# Design review: an antibody Fv against a DUF6522 family protein

Target, a DUF6522 family protein from Lichenihabitans: MKVERGPDGDYLIDPAMLAAKFGLPLERFRQKNRIGQVTSLVEAGEGDDAGTHRLTVRCGRQVWRAVIDDQHVILQDEMIG

Starting Fv, numbered sequentially along each chain: VH: QVQLVQSGAEVKKPGSSVKVSCKASGGTVSNNFVSWVRQAPGQGLEWMGWILHGLGKENYAQKFQGRVIITADESSNTAYMELNSLKSEDTAVYYCAKSQRVESEFFKIYLSPILNIWGQGTMVTVSS VL: DIVLTQTPLSLPVSLGDQASISCRSSQSLLYSDGNGFLHWYLQKPGQSPKLLIYKVSNRASGVPDRFSGSGSGTDFTLKISRVEAEDLGVYFCSQSLQSKTITFGAGTKLELK

Backbone model:
Amino acid sequence: MKVERGPDGDYLIDPAMLAAKFGLPLERFRQKNRIGQVTSLVEAGEGDDAGTHRLTVRCGRQVWRAVIDDQHVILQDEMIG
Amino acid sequence: QVQLVQSGAEVKKPGSSVKVSCKASGGTVSNNFVSWVRQAPGQGLEWMGWILHGLGKENYAQKFQGRVIITADESSNTAYMELNSLKSEDTAVYYCAKSQRVESEFFKIYLSPILNIWGQGTMVTVSS
Amino acid sequence: DIVLTQTPLSLPVSLGDQASISCRSSQSLLYSDGNGFLHWYLQKPGQSPKLLIYKVSNRASGVPDRFSGSGSGTDFTLKISRVEAEDLGVYFCSQSLQSKTITFGAGTKLELK
């Protein structure tokens, strides 16, 4: 599973992959995103974690969190809640 | 179209507090950054802080740390900025500003707050 | 904190002139991937600020192509190829590197001679 960088520097994820993580049909996930029910954040690693990033996406009660390396490969991910 | 509507002008005494509201319509307050920016008369823009309510995150400018509290209420779709221990130097227009998601084929995770939607501003006057 | 220094603070122009506004950062605004986190806002008289350019060179929706942004690292420029009356107001540069703090330059007032 891969995360890409867009031309303006934001992170891009296939929404079908995220929908599957949340147990939703793709179009249901897209609808939730359109009406503002999905929140996301990226955080750069510091110190010993320099060169990694943590991606967080919340949809409803569920939170998907992933750590990616400098090649944008997901090193680990988890569902919270 | 997302819009931000702020509460009305306030006149306050030194030492008191003010709480300004910022109601979103056409979008949600929780799904991206909401920032507060002030502008003293004839002066430039000064960022106070942001909230990312959907993930329980906040950040404040050092100048305001300990005096400003930024919150949001999902049920009313409203963000708030409370500034305590007011001084005459706090006389300013206070703006809320929000980052908005752009529809795209891919899901975007935004690296930084970009203030592309602004409220109309709230004048707060602090005088004895 | 990252300090943004704008020059000039006042820029008198005639309609149709080219205009150029500089913003210098006390620290590099490059992210690890080479992207810059410098933005430009326009505040017209009596109005709220509006986003003009984001991430150095990207025009916000509805911004005419006579506006362009450029620069890298610590030095950034906003250019207007032909100034129109609707372009008058105060231009602010702003940084938002890594979603930490946001800062603004002092502003450049674009005004008629």

All structures and binding effects here were predicted by a model, and none was measured experimentally.

## The heavy CDR3 loop

The first mutant changed heavy phenylalanine 107 to alanine. The ring had nestled among target Leu18, Phe29, Asn33, Val38, Ser40 and Val57, its backbone bonded to Ile13. Predicted affinity sank far below the baseline, the starting design. Alanine kept the backbone bond but packed only against Phe29, probably leaving a largely hydrophobic pocket empty.

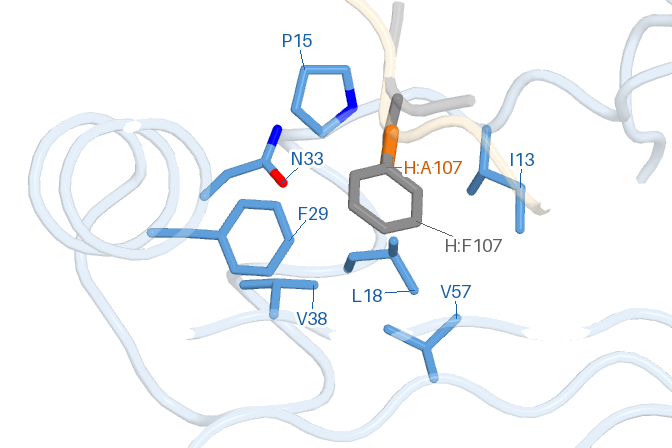
Heavy phenylalanine 107 to alanine near target Leu18, Phe29 and Val57, with the old side chain gray, the new one orange and target residues blue. Dashes in these pictures mark polar contacts in a single prediction; some don't hold up in repeat predictions, and the text doesn't count them.

Heavy glutamate 103, which lay against target Arg34, was changed to tryptophan. By the model's reckoning, this mutant was a weaker binder than the baseline. Tryptophan touched the same arginine and nothing new, so losing a negative charge beside it may have been the cost.

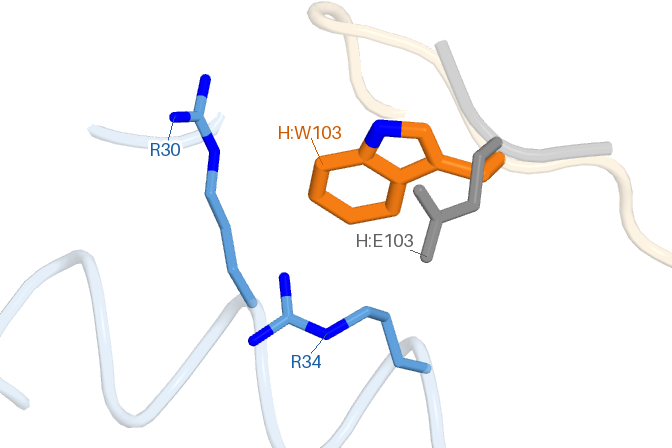
Heavy glutamate 103 to tryptophan, with target Arg30 and Arg34.

Heavy phenylalanine 107 to proline, in the pocket, was paired with light asparagine 35 to aspartate, where the amide had grazed target Pro7, Asp8 and Gly9. The substitutions sharply reduced predicted affinity. The aspartate formed a salt bridge with target Arg5, while proline touched Pro15, Leu18 and Phe29 but missed Val38 and Val57. An underfilled pocket was the likely problem, though neither change was tested alone.

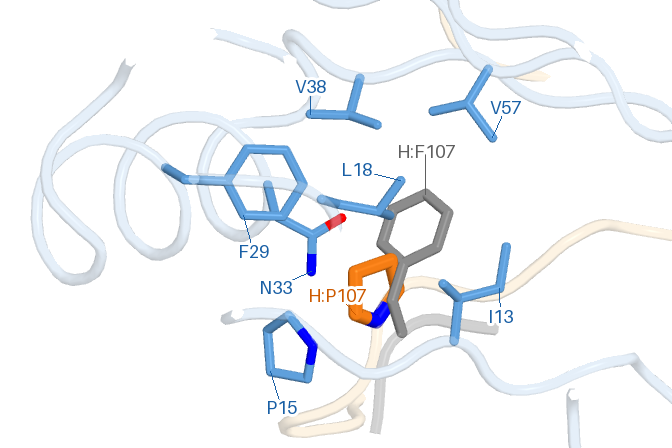
Heavy phenylalanine 107 to proline, with target Pro15, Leu18 and Phe29.

Heavy tyrosine 110, which only brushed target Asp10, Ser40 and Val42, was changed to glycine. Affinity probably stayed level with the baseline in the model. Glycine made little contact and neighbouring heavy Leu111 lost its backbone bond to Asp10, yet the ring appeared dispensable.

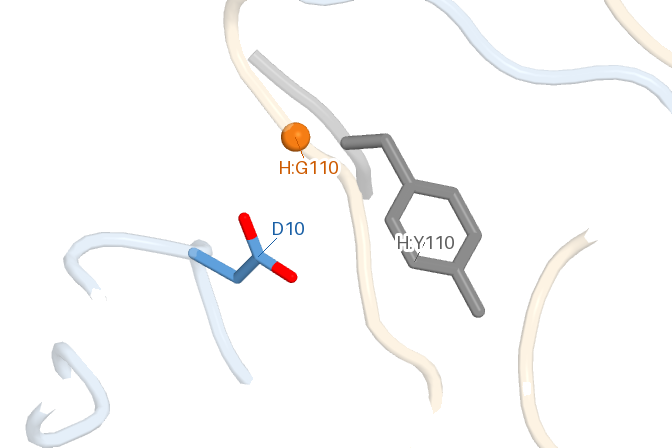
Heavy tyrosine 110 to glycine, with target Asp10.

## Heavy CDR2 and the neighbouring loops

Heavy leucine 52, packed against Thr39 and Leu41 on a target strand, was changed to lysine. The model rated this mutant a far weaker binder than the baseline. Lysine hydrogen-bonded to the backbone of target Ser40 but gave up both packing partners, and heavy CDR1 contacts shifted. A charged group probably suited this patch poorly.

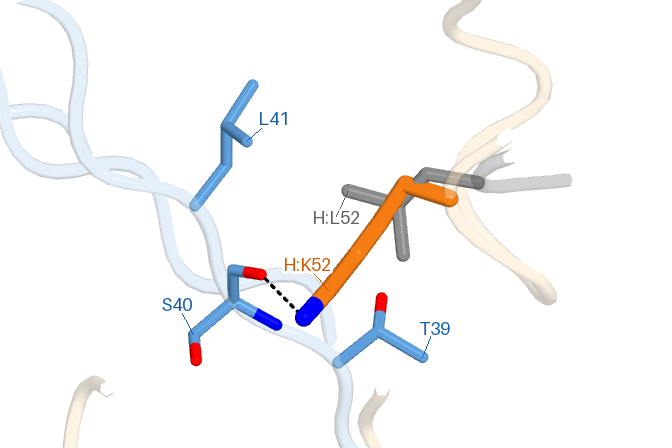
Heavy leucine 52 to lysine, with target Thr39, Ser40 and Leu41.

The next mutant combined heavy phenylalanine 107 to isoleucine, in the pocket, with heavy lysine 108 to serine. The lysine had paired with target Asp8 and rested on Leu12. Together the substitutions reduced predicted affinity. Isoleucine touched target Pro15, Leu18, Phe29 and Asn33 but neither valine, and serine bonded to Asp10 and Ser40. Either poorer pocket filling or the lost salt bridge could have contributed.

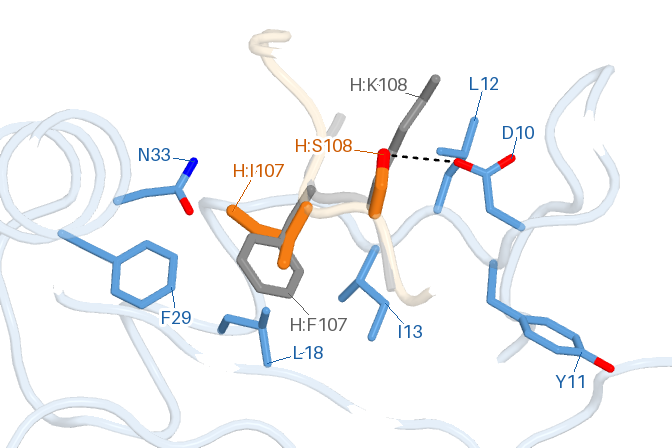
Heavy phenylalanine 107 to isoleucine and lysine 108 to serine, with target Asp10, Leu12, Leu18 and Phe29.

Heavy glycine 54 to alanine came with light serine 32 to glutamate. The glycine had made a backbone bond to target Arg58, and the serine had no stable contact. Predicted affinity rose above the baseline. Alanine kept the bond and added packing on target Thr39, while glutamate formed a salt bridge with Arg5 and a hydrogen bond with His72. Both plausibly helped, and this double mutant became the baseline.

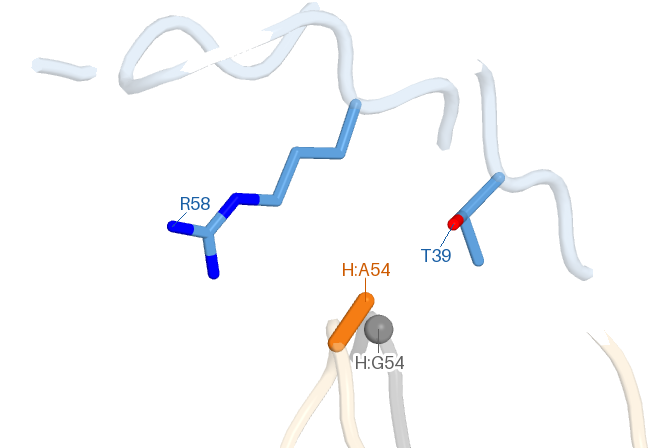
Heavy glycine 54 to alanine, with target Thr39 and Arg58.

Heavy leucine 52, still against target Thr39 and Leu41, was changed to isoleucine. By the model's reckoning, the mutant bound more weakly than the baseline. Isoleucine held Leu41 but lost Thr39, suggesting that shape mattered here as well as hydrophobicity.

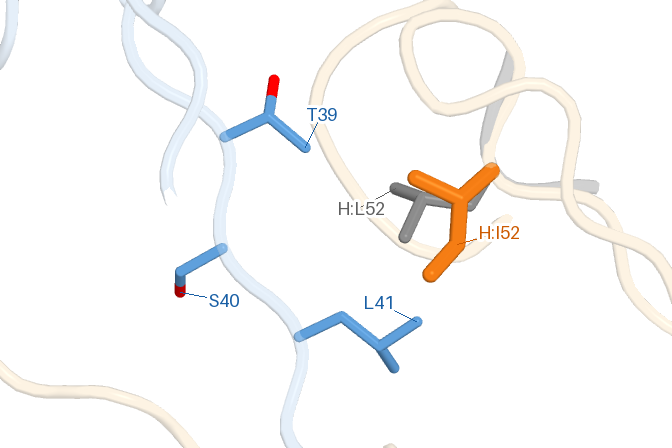
Heavy leucine 52 to isoleucine, with target Thr39, Ser40 and Leu41.

Heavy tyrosine 110, in loose contact with target Asp10, Ser40 and Val42, was changed to serine. The substitution enhanced predicted affinity. Serine hydrogen-bonded to Asp10, and light Tyr31 and Asn35 gained backbone bonds to target Arg5 and Pro7. A short hydroxyl side chain apparently engaged the aspartate as neither tyrosine nor glycine had. The change was carried into the baseline.

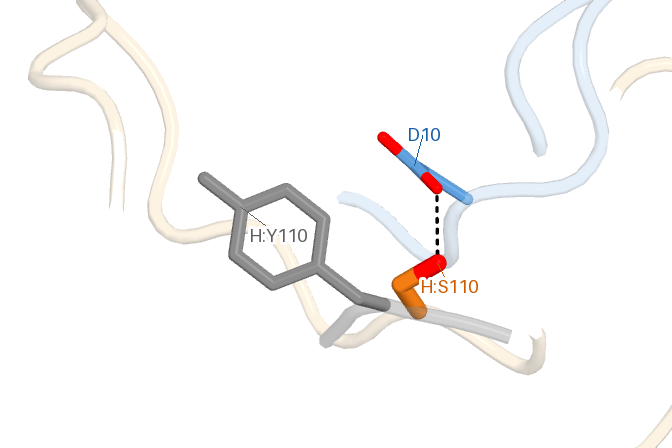
Heavy tyrosine 110 to serine, with target Asp10.

## The Arg5 contact and the hydrophobic pocket

Heavy phenylalanine 106, resting on target Leu12, was changed to leucine alongside light glutamate 32 to glutamine. The glutamate had engaged target Arg5, Tyr11 and His72. Modelled affinity stayed roughly level with the baseline, which was retained. Leucine still covered Leu12, and glutamine hydrogen-bonded to Arg5 and Tyr11, perhaps making up for the salt bridge.

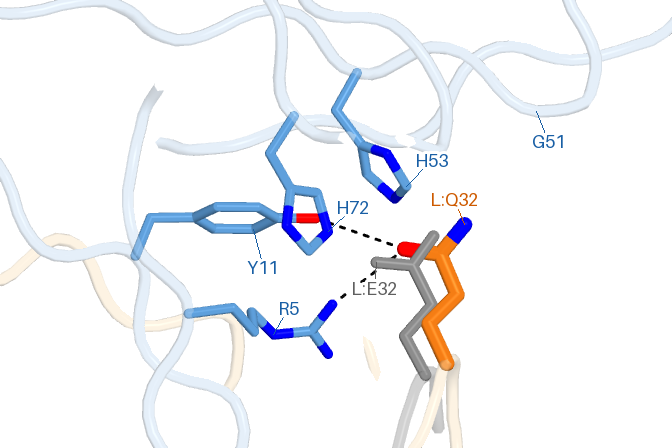
Light glutamate 32 to glutamine, with target Arg5, Tyr11, His53 and His72.

Heavy glutamate 105 and heavy phenylalanine 107 were both changed to arginine. The first had made a backbone bond to target Arg30, and the second had filled the pocket. The model judged this mutant a far weaker binder than the baseline. It yielded no reliable pose, so its contacts were unknown. Burying a charge and adding positive charge near target Arg30 and Arg34 were both possible causes.

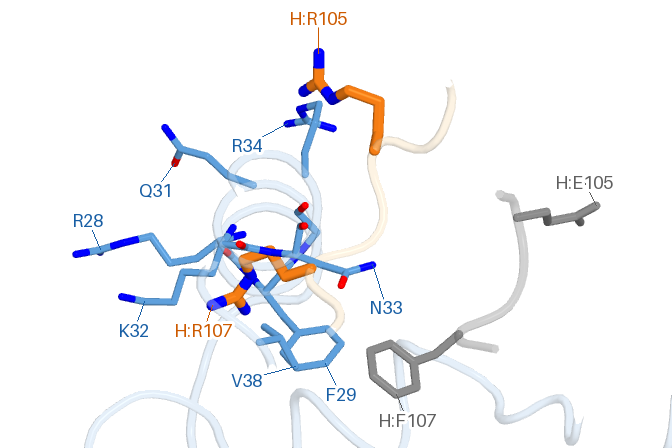
Heavy glutamate 105 and phenylalanine 107 to arginine, laid onto the earlier design's pose, with target Phe29, Arg30 and Arg34.

Light glutamate 32, the partner of target Arg5, Tyr11 and His72, was changed to asparagine. The substitution lowered predicted affinity. Asparagine only skimmed Tyr11 and His53, and light Asn35 lost its bond to target Pro7. Since the longer glutamine had been tolerated in a double mutant, reach may have mattered more than charge.

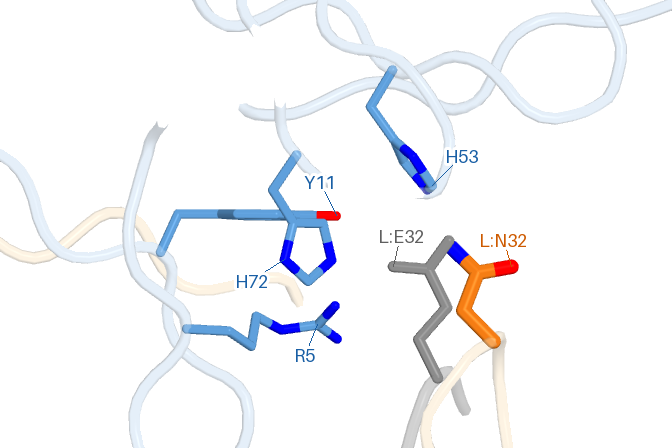
Light glutamate 32 to asparagine, with target Arg5, Tyr11, His53 and His72.

Heavy phenylalanine 107, the pocket's occupant, was changed to glutamine. Affinity probably fell far below the baseline, according to the model. Glutamine hydrogen-bonded to target Asn33 and touched Ile13 and Leu18, but lost Phe29, Val38, Ser40 and Val57. A polar bond seemed a poor replacement for a buried ring.

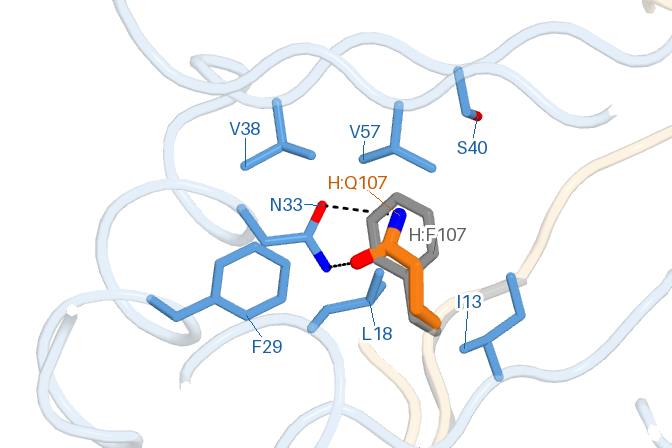
Heavy phenylalanine 107 to glutamine, with target Ile13, Leu18, Phe29 and Asn33.

## Around the target's Arg5 to Asp10 loop

Light glycine 36, bonded backbone to backbone with target Asp8, was changed to tyrosine. By the model's reckoning, the mutant was a much weaker binder than the baseline. Tyrosine found no lasting contact, and the salt bridge with target Arg5 passed from light Glu32 to light Asp33. The side chain may have disturbed the shape of light CDR1.

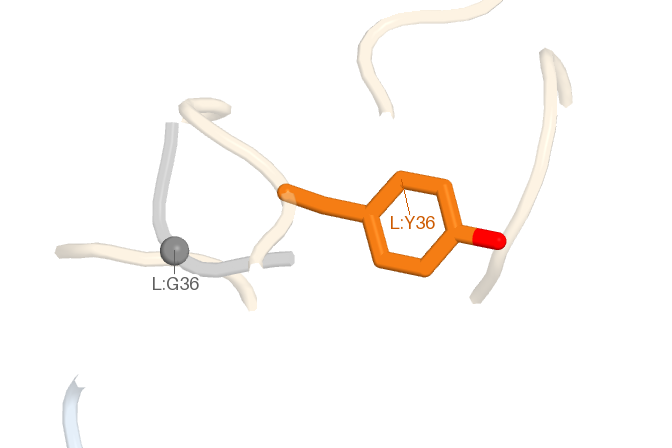
Light glycine 36 to tyrosine, with the old binder laid onto the new pose and no target residue close enough to draw.

Heavy serine 110, hydrogen-bonded to target Asp10, was changed to arginine. The substitution greatly reduced predicted affinity. Despite its complementary charge, arginine hardly touched Asp10, and heavy Arg101 lost its bond to target Ser40. Size alone was an unlikely cause, since tyrosine had been accommodated, so the charge may have been poorly placed.

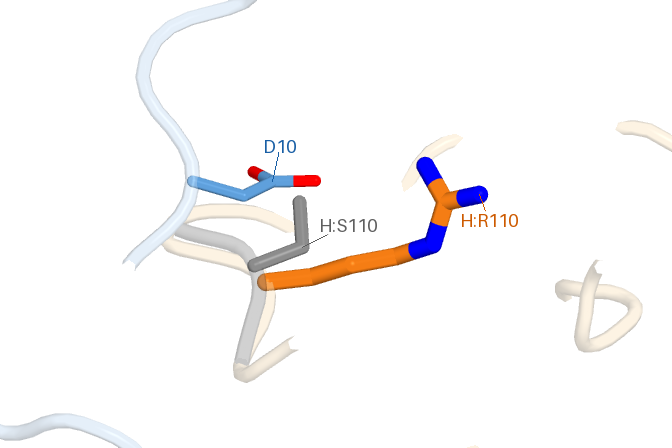
Heavy serine 110 to arginine, with target Asp10.

Heavy phenylalanine 107 to isoleucine, in the pocket, was combined with light glycine 36 to lysine, at the backbone contact with target Asp8. Predicted affinity dropped below the baseline. Isoleucine again missed target Val38 and Val57, and lysine found no steady partner. Their effects could not be separated, but both isoleucine mutants lost less than the other mutants at heavy 107, consistent with a bulky hydrophobe partly replacing the ring.

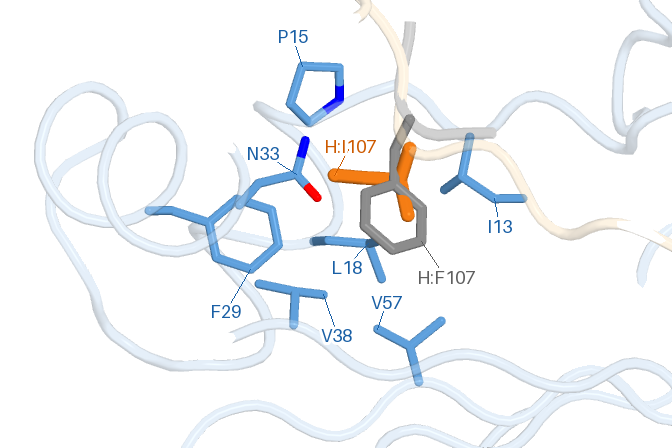
Heavy phenylalanine 107 to isoleucine, with target Pro15, Leu18, Phe29 and Asn33.

Light glycine 34, which skimmed target Arg5, Pro7, Asp8 and Gly9, was changed to alanine. The model rated this mutant a stronger binder, and it became the baseline. Alanine added only a faint contact with target Gly6, and several hydrogen bonds disappeared, including that between light Gly36 and target Asp8. The contacts did not explain the gain, though alanine might have stiffened the loop.

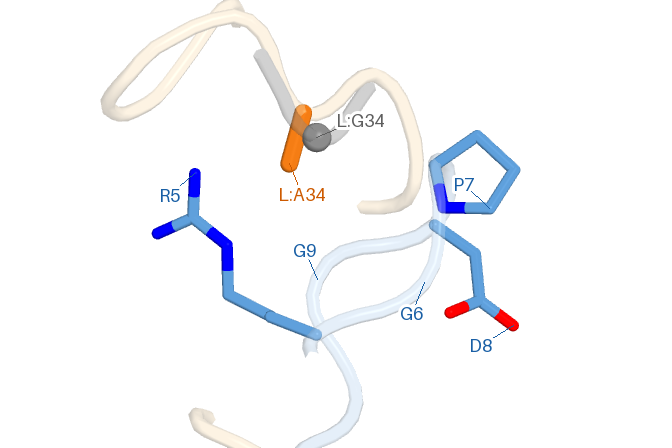
Light glycine 34 to alanine, with target Arg5 through Gly9.

Heavy asparagine 31 to serine was paired with heavy lysine 108 to arginine. The asparagine had contacted target Gly36, Gln37 and Thr39, and the lysine had lain against Asp10 and Leu12. The substitutions were neutral for predicted affinity and were not kept. Arginine formed salt bridges with target Asp8 and Asp10, while serine lost the Gln37 packing and one bond to Thr39. The effects may have cancelled, or both may have been small.

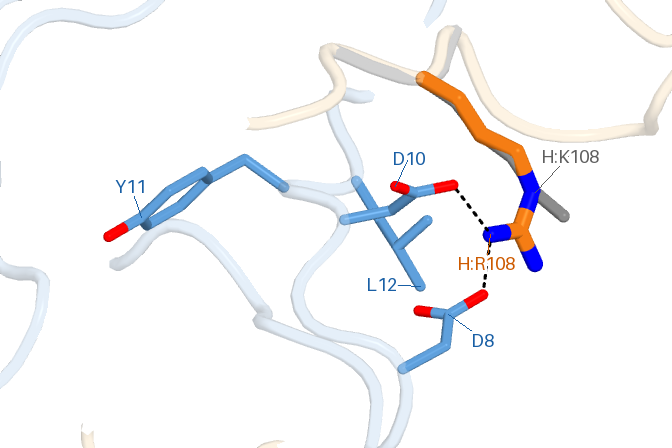
Heavy lysine 108 to arginine, with target Asp8, Asp10 and Leu12.

## The whole interface

The best design carried heavy glycine 54 to alanine, heavy tyrosine 110 to serine, light serine 32 to glutamate and light glycine 34 to alanine. It was predicted to bind far better than the start, with a confidently modelled interface.

Final Fv: VH: QVQLVQSGAEVKKPGSSVKVSCKASGGTVSNNFVSWVRQAPGQGLEWMGWILHALGKENYAQKFQGRVIITADESSNTAYMELNSLKSEDTAVYYCAKSQRVESEFFKISLSPILNIWGQGTMVTVSS VL: DIVLTQTPLSLPVSLGDQASISCRSSQSLLYEDANGFLHWYLQKPGQSPKLLIYKVSNRASGVPDRFSGSGSGTDFTLKISRVEAEDLGVYFCSQSLQSKTITFGAGTKLELK

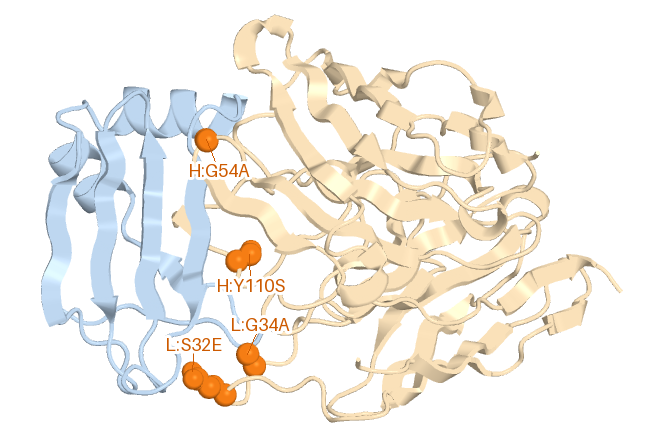
The final complex, with the target pale blue, the binder pale orange and side chains that differ from the start as orange spheres.

The predictions favored a heavy CDR3 anchored by Phe107 in the target pocket lined by Leu18, Phe29, Val38 and Val57. Heavy Phe107 and Ile109 also paired their backbones with target Ile13 and Tyr11, although position 109 was never varied. On the target's Thr39 and Leu41 strand, the predictions favored leucine at heavy 52, with alanine at heavy 54 as part of a successful pair.

Around this core, they favored serine at heavy 110 for target Asp10, glutamate at heavy 103 beside Arg34, a long polar side chain at light 32 to reach Arg5, and alanine at light 34. They argued against smaller or polar residues at heavy 107, lysine or isoleucine at heavy 52, arginine at heavy 110 and bulk at light 36. New salt bridges alone were no guarantee of better predicted binding.